The starting design is a 63-residue minibinder that rests its first helix and several β-strands against PdeM, a ligase-associated DNA damage response endonuclease from Xanthomonadales. All structures and binding effects here are computed, not measured.

Target sequence: MLETLDIELAGEPVRLLADRAMYWPARRRLFIADLHLGKADTFRAAGIALPRGGTALDLSRISASVDATGATSVWVLGDMLHGRADLSSWRAAWEDFRKLHPRLSIAVVDGNHDRALQQARLDIERLGDAVHDGPFVLRHDPALDPRGHVLCGHLHPVLKLPGQPRTQAFWLQPGCTILPAFSAFTGGYLLRLGEGDSAVLCNGSALLAVGAH

Starting design: MTLQESMQEDLKDVIEEHRREGREVLEVFVDPEGRTYALYKKDGRHELWVELPDKSWRKVEPD

Structure prediction before any mutation:
């Protein structure tokens, strides 16, 4: 069973999932960041002995989150593809995932990589570099925006509490929430919580809120 | 707080020890279980190392 934590951002109810996604019930929409499709496959093709995981596993984690929430759409907050990844190594896994969820709409907020995404032909909607929707502004890169509370990724926030392993986290700032990287093999920004900031650590099975909020 | 802190700075002493052994760090990342990995290049080849609970590091070997 996927553990969740309900919070409000700018007065809007959202649900954080231990498996590094955010669900917005008012839109039945799942947000994930920094998916990096093909990264593990590319590294393994270069001879790097990555531990378990890869595109097929990440897609199955999306499926589990969709099934647990009832989401009808998934928005990827940037870095959907790993560079110029070889699609042949994981396209079958993508097609299987799409067959499991034939009516799920999938979109990406990442204007910097529009051409590569178009050429990949993944049956996704490309939303550009910023989208205003209700109380939120959806972006890849962190920023503040007067139109609403920013939801974004890019930094791959990680928090290290004393005596604890480094753990991916949602980083909650006034006006801006930075999602953890969804992909398992991404670098990280080791965050320090400032006044007014908080974080929700997520390790795939549990969530822990820390800091003042 | 700045948005630009890096896990490599947190591990700078370990990275420097490996640099003295001829390894150049390429990337540091965390897996879902919270284990920290460092990807290095040595003599034109990639090496992946994992941090153990006792804070020592072990090279991950291909299967």
């Amino acid at each position: 069973m996927l553990e969740t934590l309900d919070i409000e951002l700018a007065g809007e109810p959202v649900r954080l999932l231990a498996d590094r996604a955010m669900y917005w019930p008012a839109r039945r929409r799942l947000f994930i960041a920094d998916l990096h499709l093909g990264k593990a496959d590319t590294f393994r093709a270069a001879g790097i002995a990555l531990p378990r995981g890869g595109t097929a596993l990440d897609l199955s984690r999306i499926s589990a989150s969709v099934d647990a929430t009832g989401a009808t759409s998934v928005w990827v907050l940037g870095d959907m593809l790993h560079g110029r990844a070889d699609l042949s190594s994981w396209r079958a896994a993508w097609e299987d995932f799409r067959k499991l969820h034939p009516r799920l709409s999938i979109a990406v907020v990442d204007g910097n990589h529009d051409r590569a995404l178009q050429q990949a032909r993944l049956d996704i909607e490309r939303l550009g570099d910023a989208v205003h929707d209700g109380p939120f502004v959806l972006r890849h890169d962190p920023a503040l925006d007067p139109r609403g509370h920013v939801l974004c990724g890019h930094l791959h926030p990680v928090l290290k509490l004393p005596g604890q392993p480094r753990t991916q986290a949602f980083w909650l700032q006034p006006g801006c929430t930075i999602l953890p990287a969804f992909s398992a093999f991404t670098g990280g920004y080791l965050l320090r919580l400032g006044e007014g900031d908080s974080a929700v650590l997520c390790n795939g099975s549990a969530l822990l809120a820390v800091g003042a909020h | 707080m700045t948005l630009q802190e890096s896990m490599q700075e947190d591990l700078k002493d370990v990275i420097e020890e490996h640099r003295r052994e001829g390894r150049e760090v390429l990337e540091v990342f965390v897996d879902p279980e919270g284990r920290t990995y460092a990807l290095y290049k040595k003599d034109g080849r990639h090496e992946l190392w994992v941090e153990l609970p006792d804070k020592s590091w072990r090279k991950v070997e291909p299967d």

The binder's helix lies along target residues Gly188 to Leu190, its first strand meets Phe185 and Thr186, and its next strands cover the target loop from Ile48 to Pro51.

Round 1 tries p.Leu48Glu in the binder's third strand, where the leucine leans on the target's Leu50. Probably, the change leaves the binder holding the target far less tightly. No reliable bound arrangement emerges, plausibly because a carboxylate is costly to bury against a hydrophobic loop. The starting design remains the current lead.

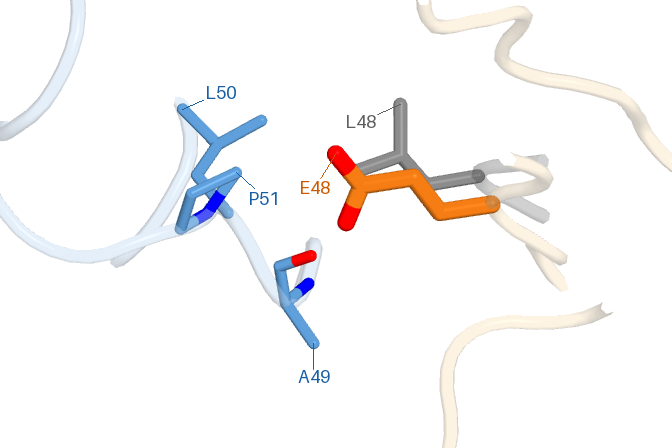
Close-up of p.Leu48Glu, with the old side chain gray, the new one orange, and target residues Ala49, Leu50 and Pro51 blue. Only one of the repeated predictions is pictured each time, with dashes for its possible hydrogen bonds; the text follows the consensus of the predictions, so the two can differ.

Round 2 makes p.Pro32Tyr in a binder loop. The proline touches the target's Ala184, and its backbone hydrogen bonds to Arg20. By the model's reckoning, the variant is a stronger binder than the current lead. Tyrosine keeps those contacts, reaches target Gly53, Leu57 and Arg61, and hydrogen bonds to Asp58, so it seems to fill a site that proline leaves open. The change is carried forward.

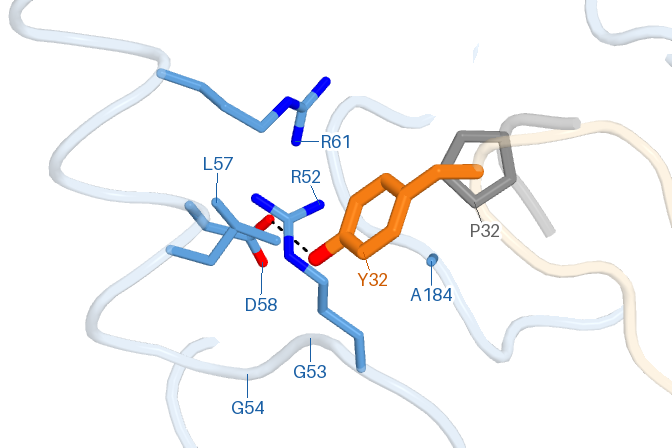
The p.Pro32Tyr change among target Gly53, Leu57, Asp58, Arg61 and Ala184.

Round 3 tests p.Phe29Asn in the first strand, where the ring sits among the target's Phe43, Leu50, Phe185 and Thr186. With asparagine in place, predicted binding falls sharply. The binder can no longer be placed with confidence, which suggests that a small polar amide cannot cover this largely nonpolar patch.

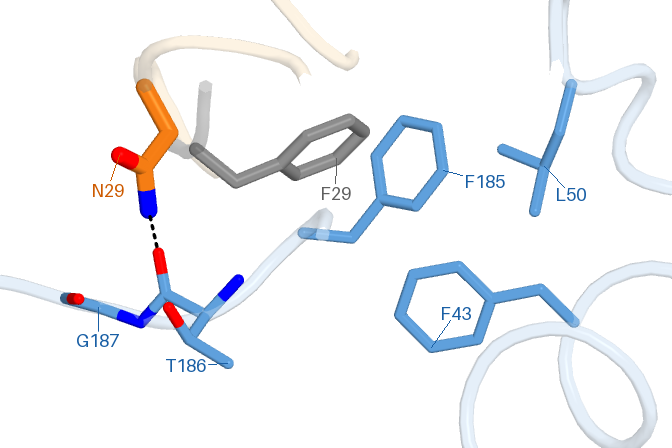
The p.Phe29Asn change beside target Phe43, Leu50, Phe185 and Thr186.

Round 4, p.Phe29Tyr, adds a hydroxyl to the same ring in the same patch. The mutation is predicted to compromise affinity for the target. Tyrosine trades contact with target Leu50 for Lys39, while binder Glu27 loses its salt bridge to Lys39 and binder Val30 its backbone hydrogen bond to Phe185. Accommodating the hydroxyl may pull the strand out of position.

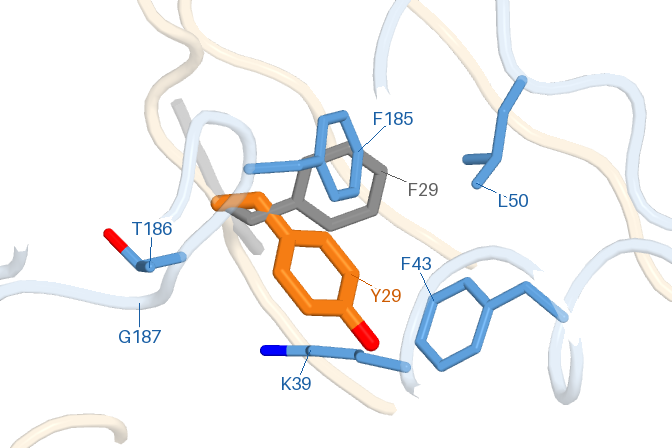
The p.Phe29Tyr change with target Lys39, Phe43, Leu50 and Phe185.

Round 5 brings p.Glu51Lys to the third strand, where the glutamate forms a salt bridge with the target's Arg166. Relative to the current lead, this makes a far poorer predicted binder. No dependable complex is found, most likely because the charge reversal turns attraction to the arginine into repulsion.

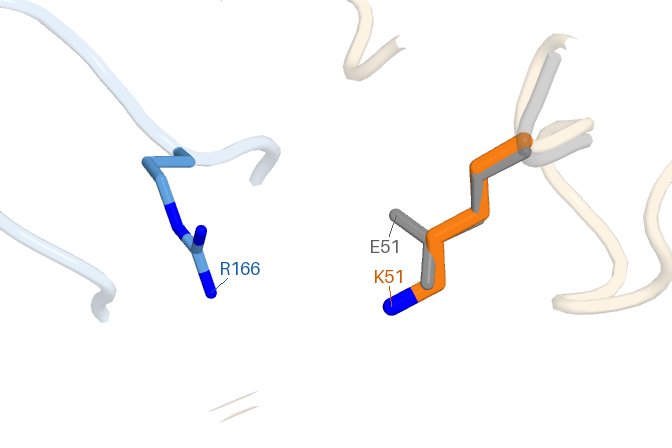
The p.Glu51Lys change next to target Arg166.

Round 6 tries p.His46Phe, also in the third strand, where histidine rests on the target's Ile48. The binder probably holds the target about as tightly as before. Phenylalanine meets the same isoleucine, so either ring appears to serve. The current lead keeps His46.

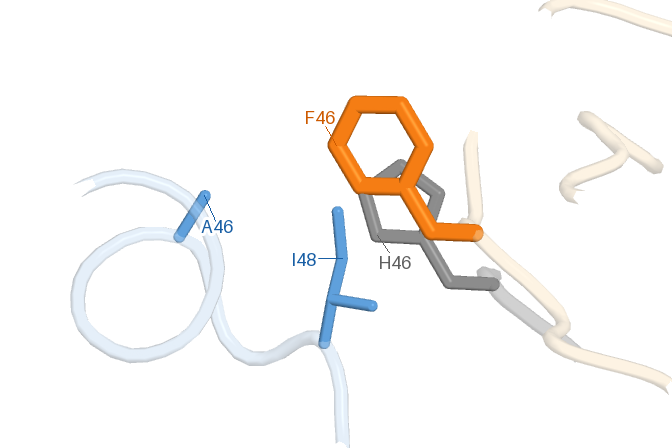
The p.His46Phe change near target Ala46 and Ile48.

Round 7, p.Phe29Leu, replaces the ring that contacts target Phe43, Leu50, Phe185 and Thr186 with an aliphatic side chain. As modelled, the variant is about as good a binder as the current lead. Leucine retains only Phe185 and Thr186, and the binder's Tyr37 now touches Phe185 too. Nonpolar character seems to count for more here than aromaticity. Phe29 stays.

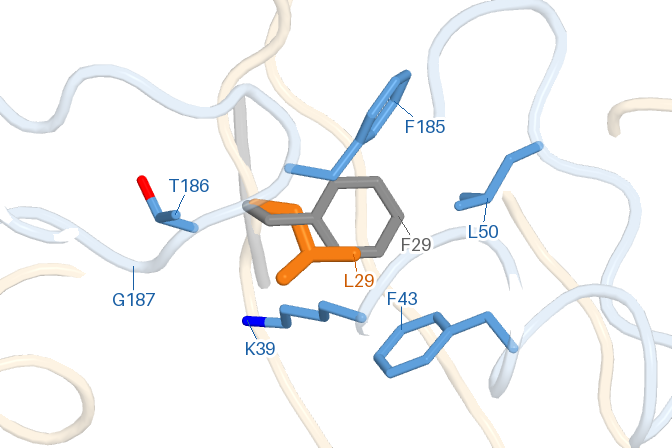
The p.Phe29Leu change among target Phe43, Leu50, Phe185 and Thr186.

Round 8 tests p.Phe29Gln against that same patch around target Phe185. With glutamine in place, computed binding drops steeply, and the binder finds no trustworthy position. Glutamine is close to leucine in size yet fares like asparagine, which points to polarity as the problem.

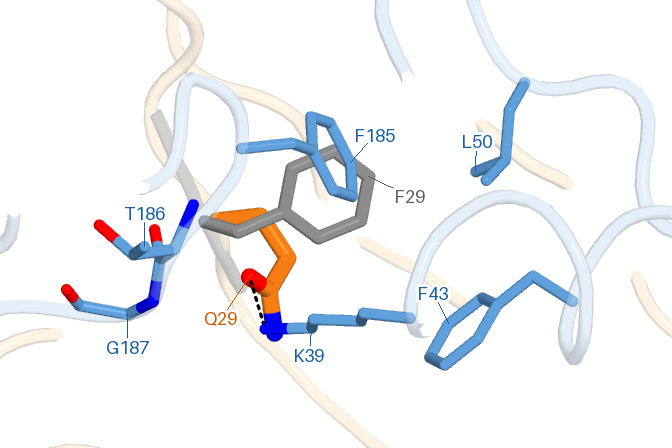
The p.Phe29Gln change with target Lys39, Phe43, Leu50 and Phe185.

Round 9 moves to the binder's helix with p.Ser6Thr. The serine lies against target Tyr189 and hydrogen bonds to the backbone of Leu190. The mutation is expected to leave affinity roughly intact. Threonine only grazes target Gly188 and Leu190, so the serine's hydrogen bond appears dispensable. The change is not kept.

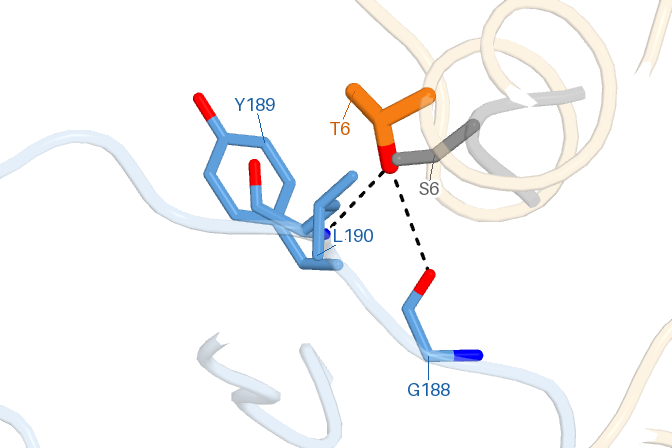
The p.Ser6Thr change beside target Gly188, Tyr189 and Leu190.

Round 10 makes p.Leu3Pro near the start of the helix, where leucine touches the target's Leu155, His156, Gly187, Gly188 and Tyr189. Relative to the current lead, the result is a far better binder in the prediction. Proline gives up Tyr189, keeps the rest and gains a backbone-to-backbone hydrogen bond with Gly188. Proline is well tolerated in a helix's first turn, and its rigidity may hold its carbonyl ready for that bond. Pro3 joins the current lead.

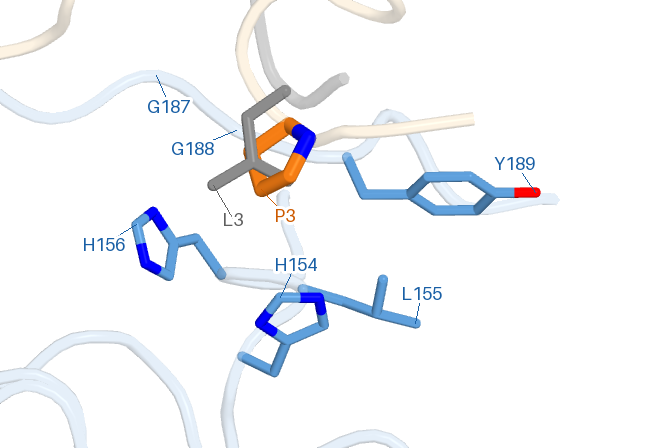
The p.Leu3Pro change among target Leu155, His156, Gly187, Gly188 and Tyr189.

Round 11 tries p.Asp10Gly further along the helix. The aspartate forms salt bridges with target Lys160 and Arg166 and rests on Leu190. The change probably leaves the binder less tightly bound. Glycine loses the salt bridges and merely brushes Leu190. The missing charge is the likely cost, and glycine's flexibility may also loosen the helix.

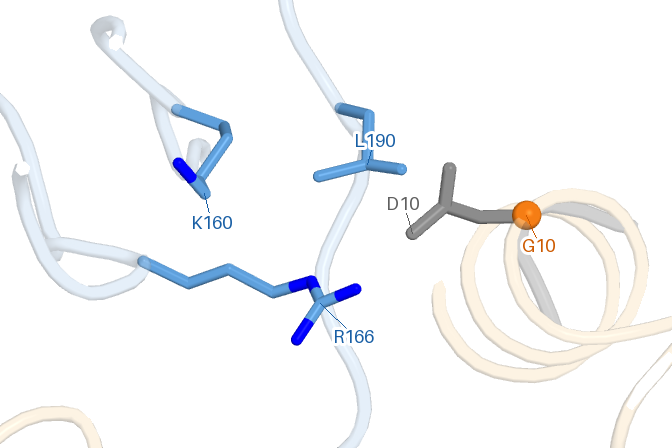
The p.Asp10Gly change with target Lys160, Arg166 and Leu190.

Round 12 tests p.Val30Leu in the first strand, where the valine's backbone pairs with that of target Phe185 and Thr186. By the model's reckoning, this variant binds more strongly than the current lead. Leucine preserves the pairing and extends to target Val158 and Arg166, so its extra length presumably adds packing without shifting the strand. The change is carried forward.

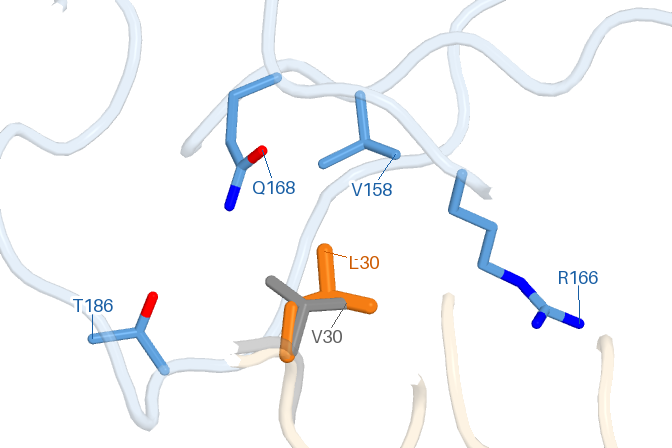
The p.Val30Leu change near target Val158, Arg166, Gln168 and Thr186.

Round 13, p.Ser6His, alters the helix serine that meets target Tyr189 and the Leu190 backbone. With histidine in place, predicted binding falls. It still touches Tyr189 but lacks the hydrogen bond, while binder Met7 loses target Gly188 and binder Asp10 its salt bridge to Lys160. Since threonine gives up the same hydrogen bond harmlessly, a bulky ring nudging the helix is the likelier cause.

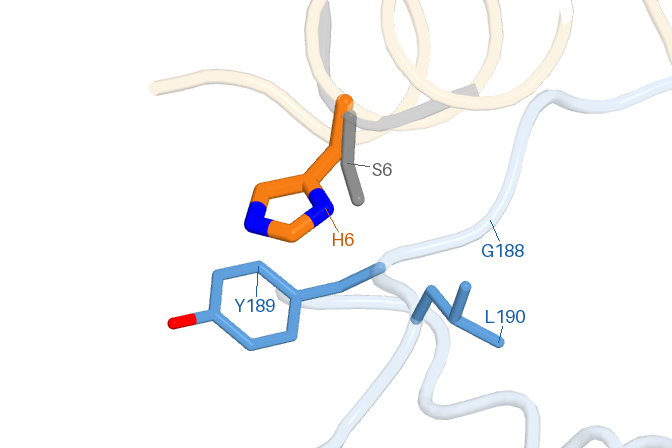
The p.Ser6His change beside target Gly188, Tyr189 and Leu190.

Round 14 makes p.His46Met, replacing the ring that lies on target Ile48. The mutation is computed to leave affinity about where it is. Methionine finds no lasting contact, though the binder's Leu48 picks up target Leu50. The histidine's own contact seems to contribute little, and the current lead is unchanged.

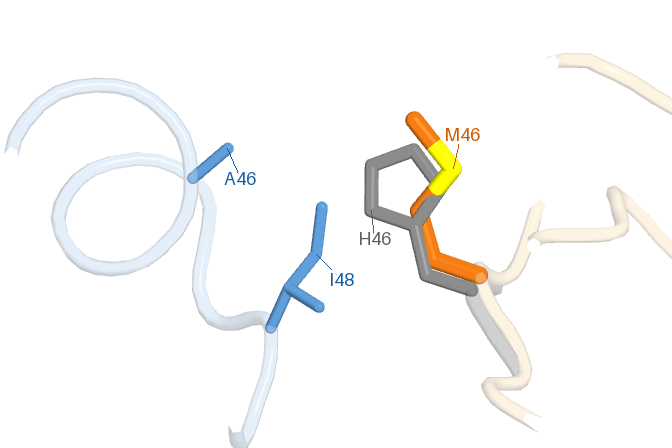
The p.His46Met change near target Ala46 and Ile48.

Round 15 tries p.Glu27Gln in the first strand, where glutamate pairs with the charge of target Lys39 and touches Phe43. Relative to the current lead, the predicted binder is roughly equivalent. Glutamine keeps Phe43 without the salt bridge, which may be worth little in competition with water. Glu27 stays.

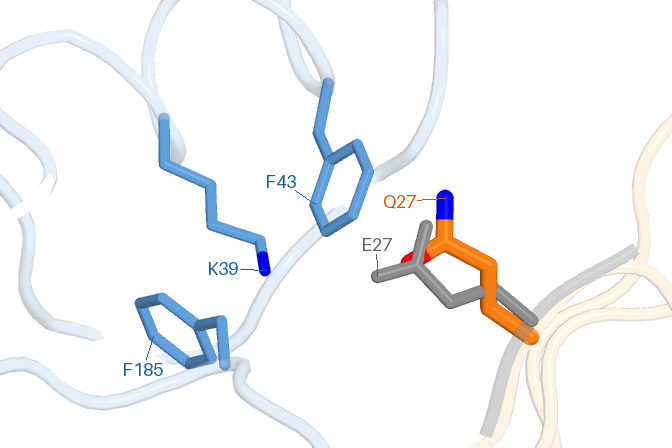
The p.Glu27Gln change with target Lys39, Phe43 and Phe185.

Round 16 tests p.Ser6Ile, again at the serine beside target Tyr189 and Leu190. Probably, it leaves the binder gripping the target much less tightly. Isoleucine contacts both residues without the hydrogen bond, and the binder's Pro3 loses target His156 and its backbone bond to Gly188. A branched side chain larger than threonine may wedge the start of the helix away.

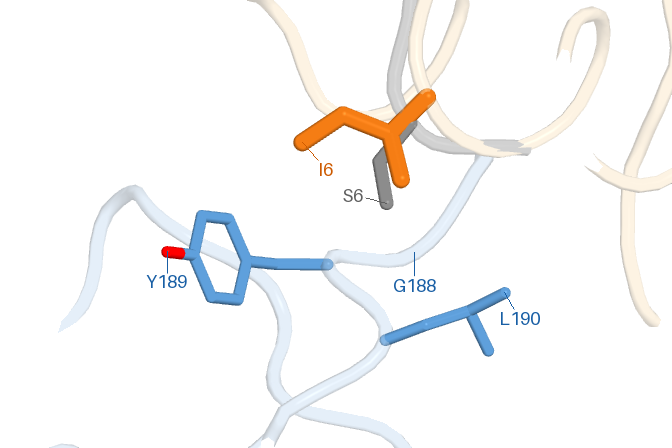
The p.Ser6Ile change beside target Gly188, Tyr189 and Leu190.

Round 17 makes p.Glu33Gln in a binder loop, where glutamate only skims the target's Pro165. The model rates the variant about as good a binder as the current lead. Glutamine makes similarly faint contact with target Arg166, suggesting that the negative charge does little here. It is not adopted.

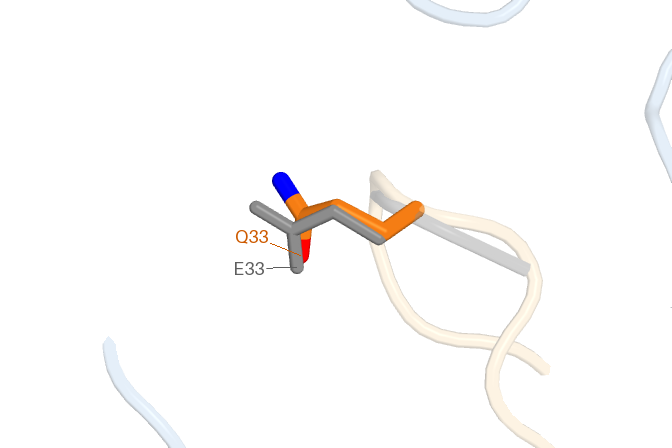
The p.Glu33Gln change, with no target residue close enough to draw.

Round 18, p.Glu33Arg, reverses the charge of that same glutamate near target Pro165. With arginine in place, predicted binding stays about level. It makes no persistent contact with the target, as would fit a position that mostly faces solvent. Glu33 is retained.

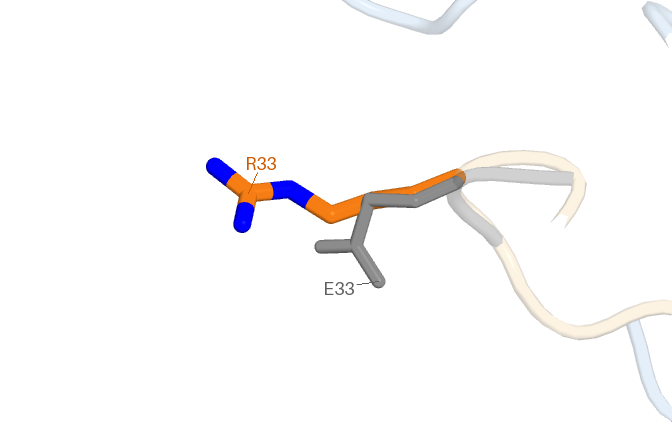
The p.Glu33Arg change, with no target residue near enough to show.

The best design overall carries p.Leu3Pro, p.Val30Leu and p.Pro32Tyr. It is predicted to bind far better than the starting design, and its interface is modelled with confidence.

Final design: MTPQESMQEDLKDVIEEHRREGREVLEVFLDYEGRTYALYKKDGRHELWVELPDKSWRKVEPD

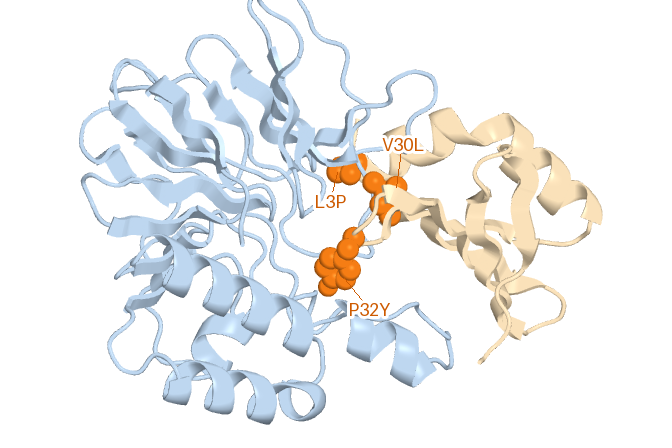
The whole final complex, with the target pale blue, the binder pale orange and the side chains that differ from the start as orange spheres.

Against this target, the predictions favor a binder whose helix and first strand both lie close to the target loop from Ala184 to Leu190. In the binder's helix, that means proline at position 3, a small residue such as serine or threonine at 6, and aspartate at 10 facing target Lys160 and Arg166. In and just beyond the first strand, it means a nonpolar phenylalanine or leucine at 29, leucine at 30 to reach target Val158, and tyrosine at 32 to meet target Leu57, Asp58 and Arg61. The third strand does best with hydrophobic leucine at 48 and acidic glutamate at 51, the latter paired with target Arg166.

Binder positions 27, 33 and 46 tolerate the changes tried, with no predicted gain. The things to avoid are a polar amide or added hydroxyl at 29, a negative charge at 48, a positive charge at 51, glycine at 10 and bulky side chains at 6.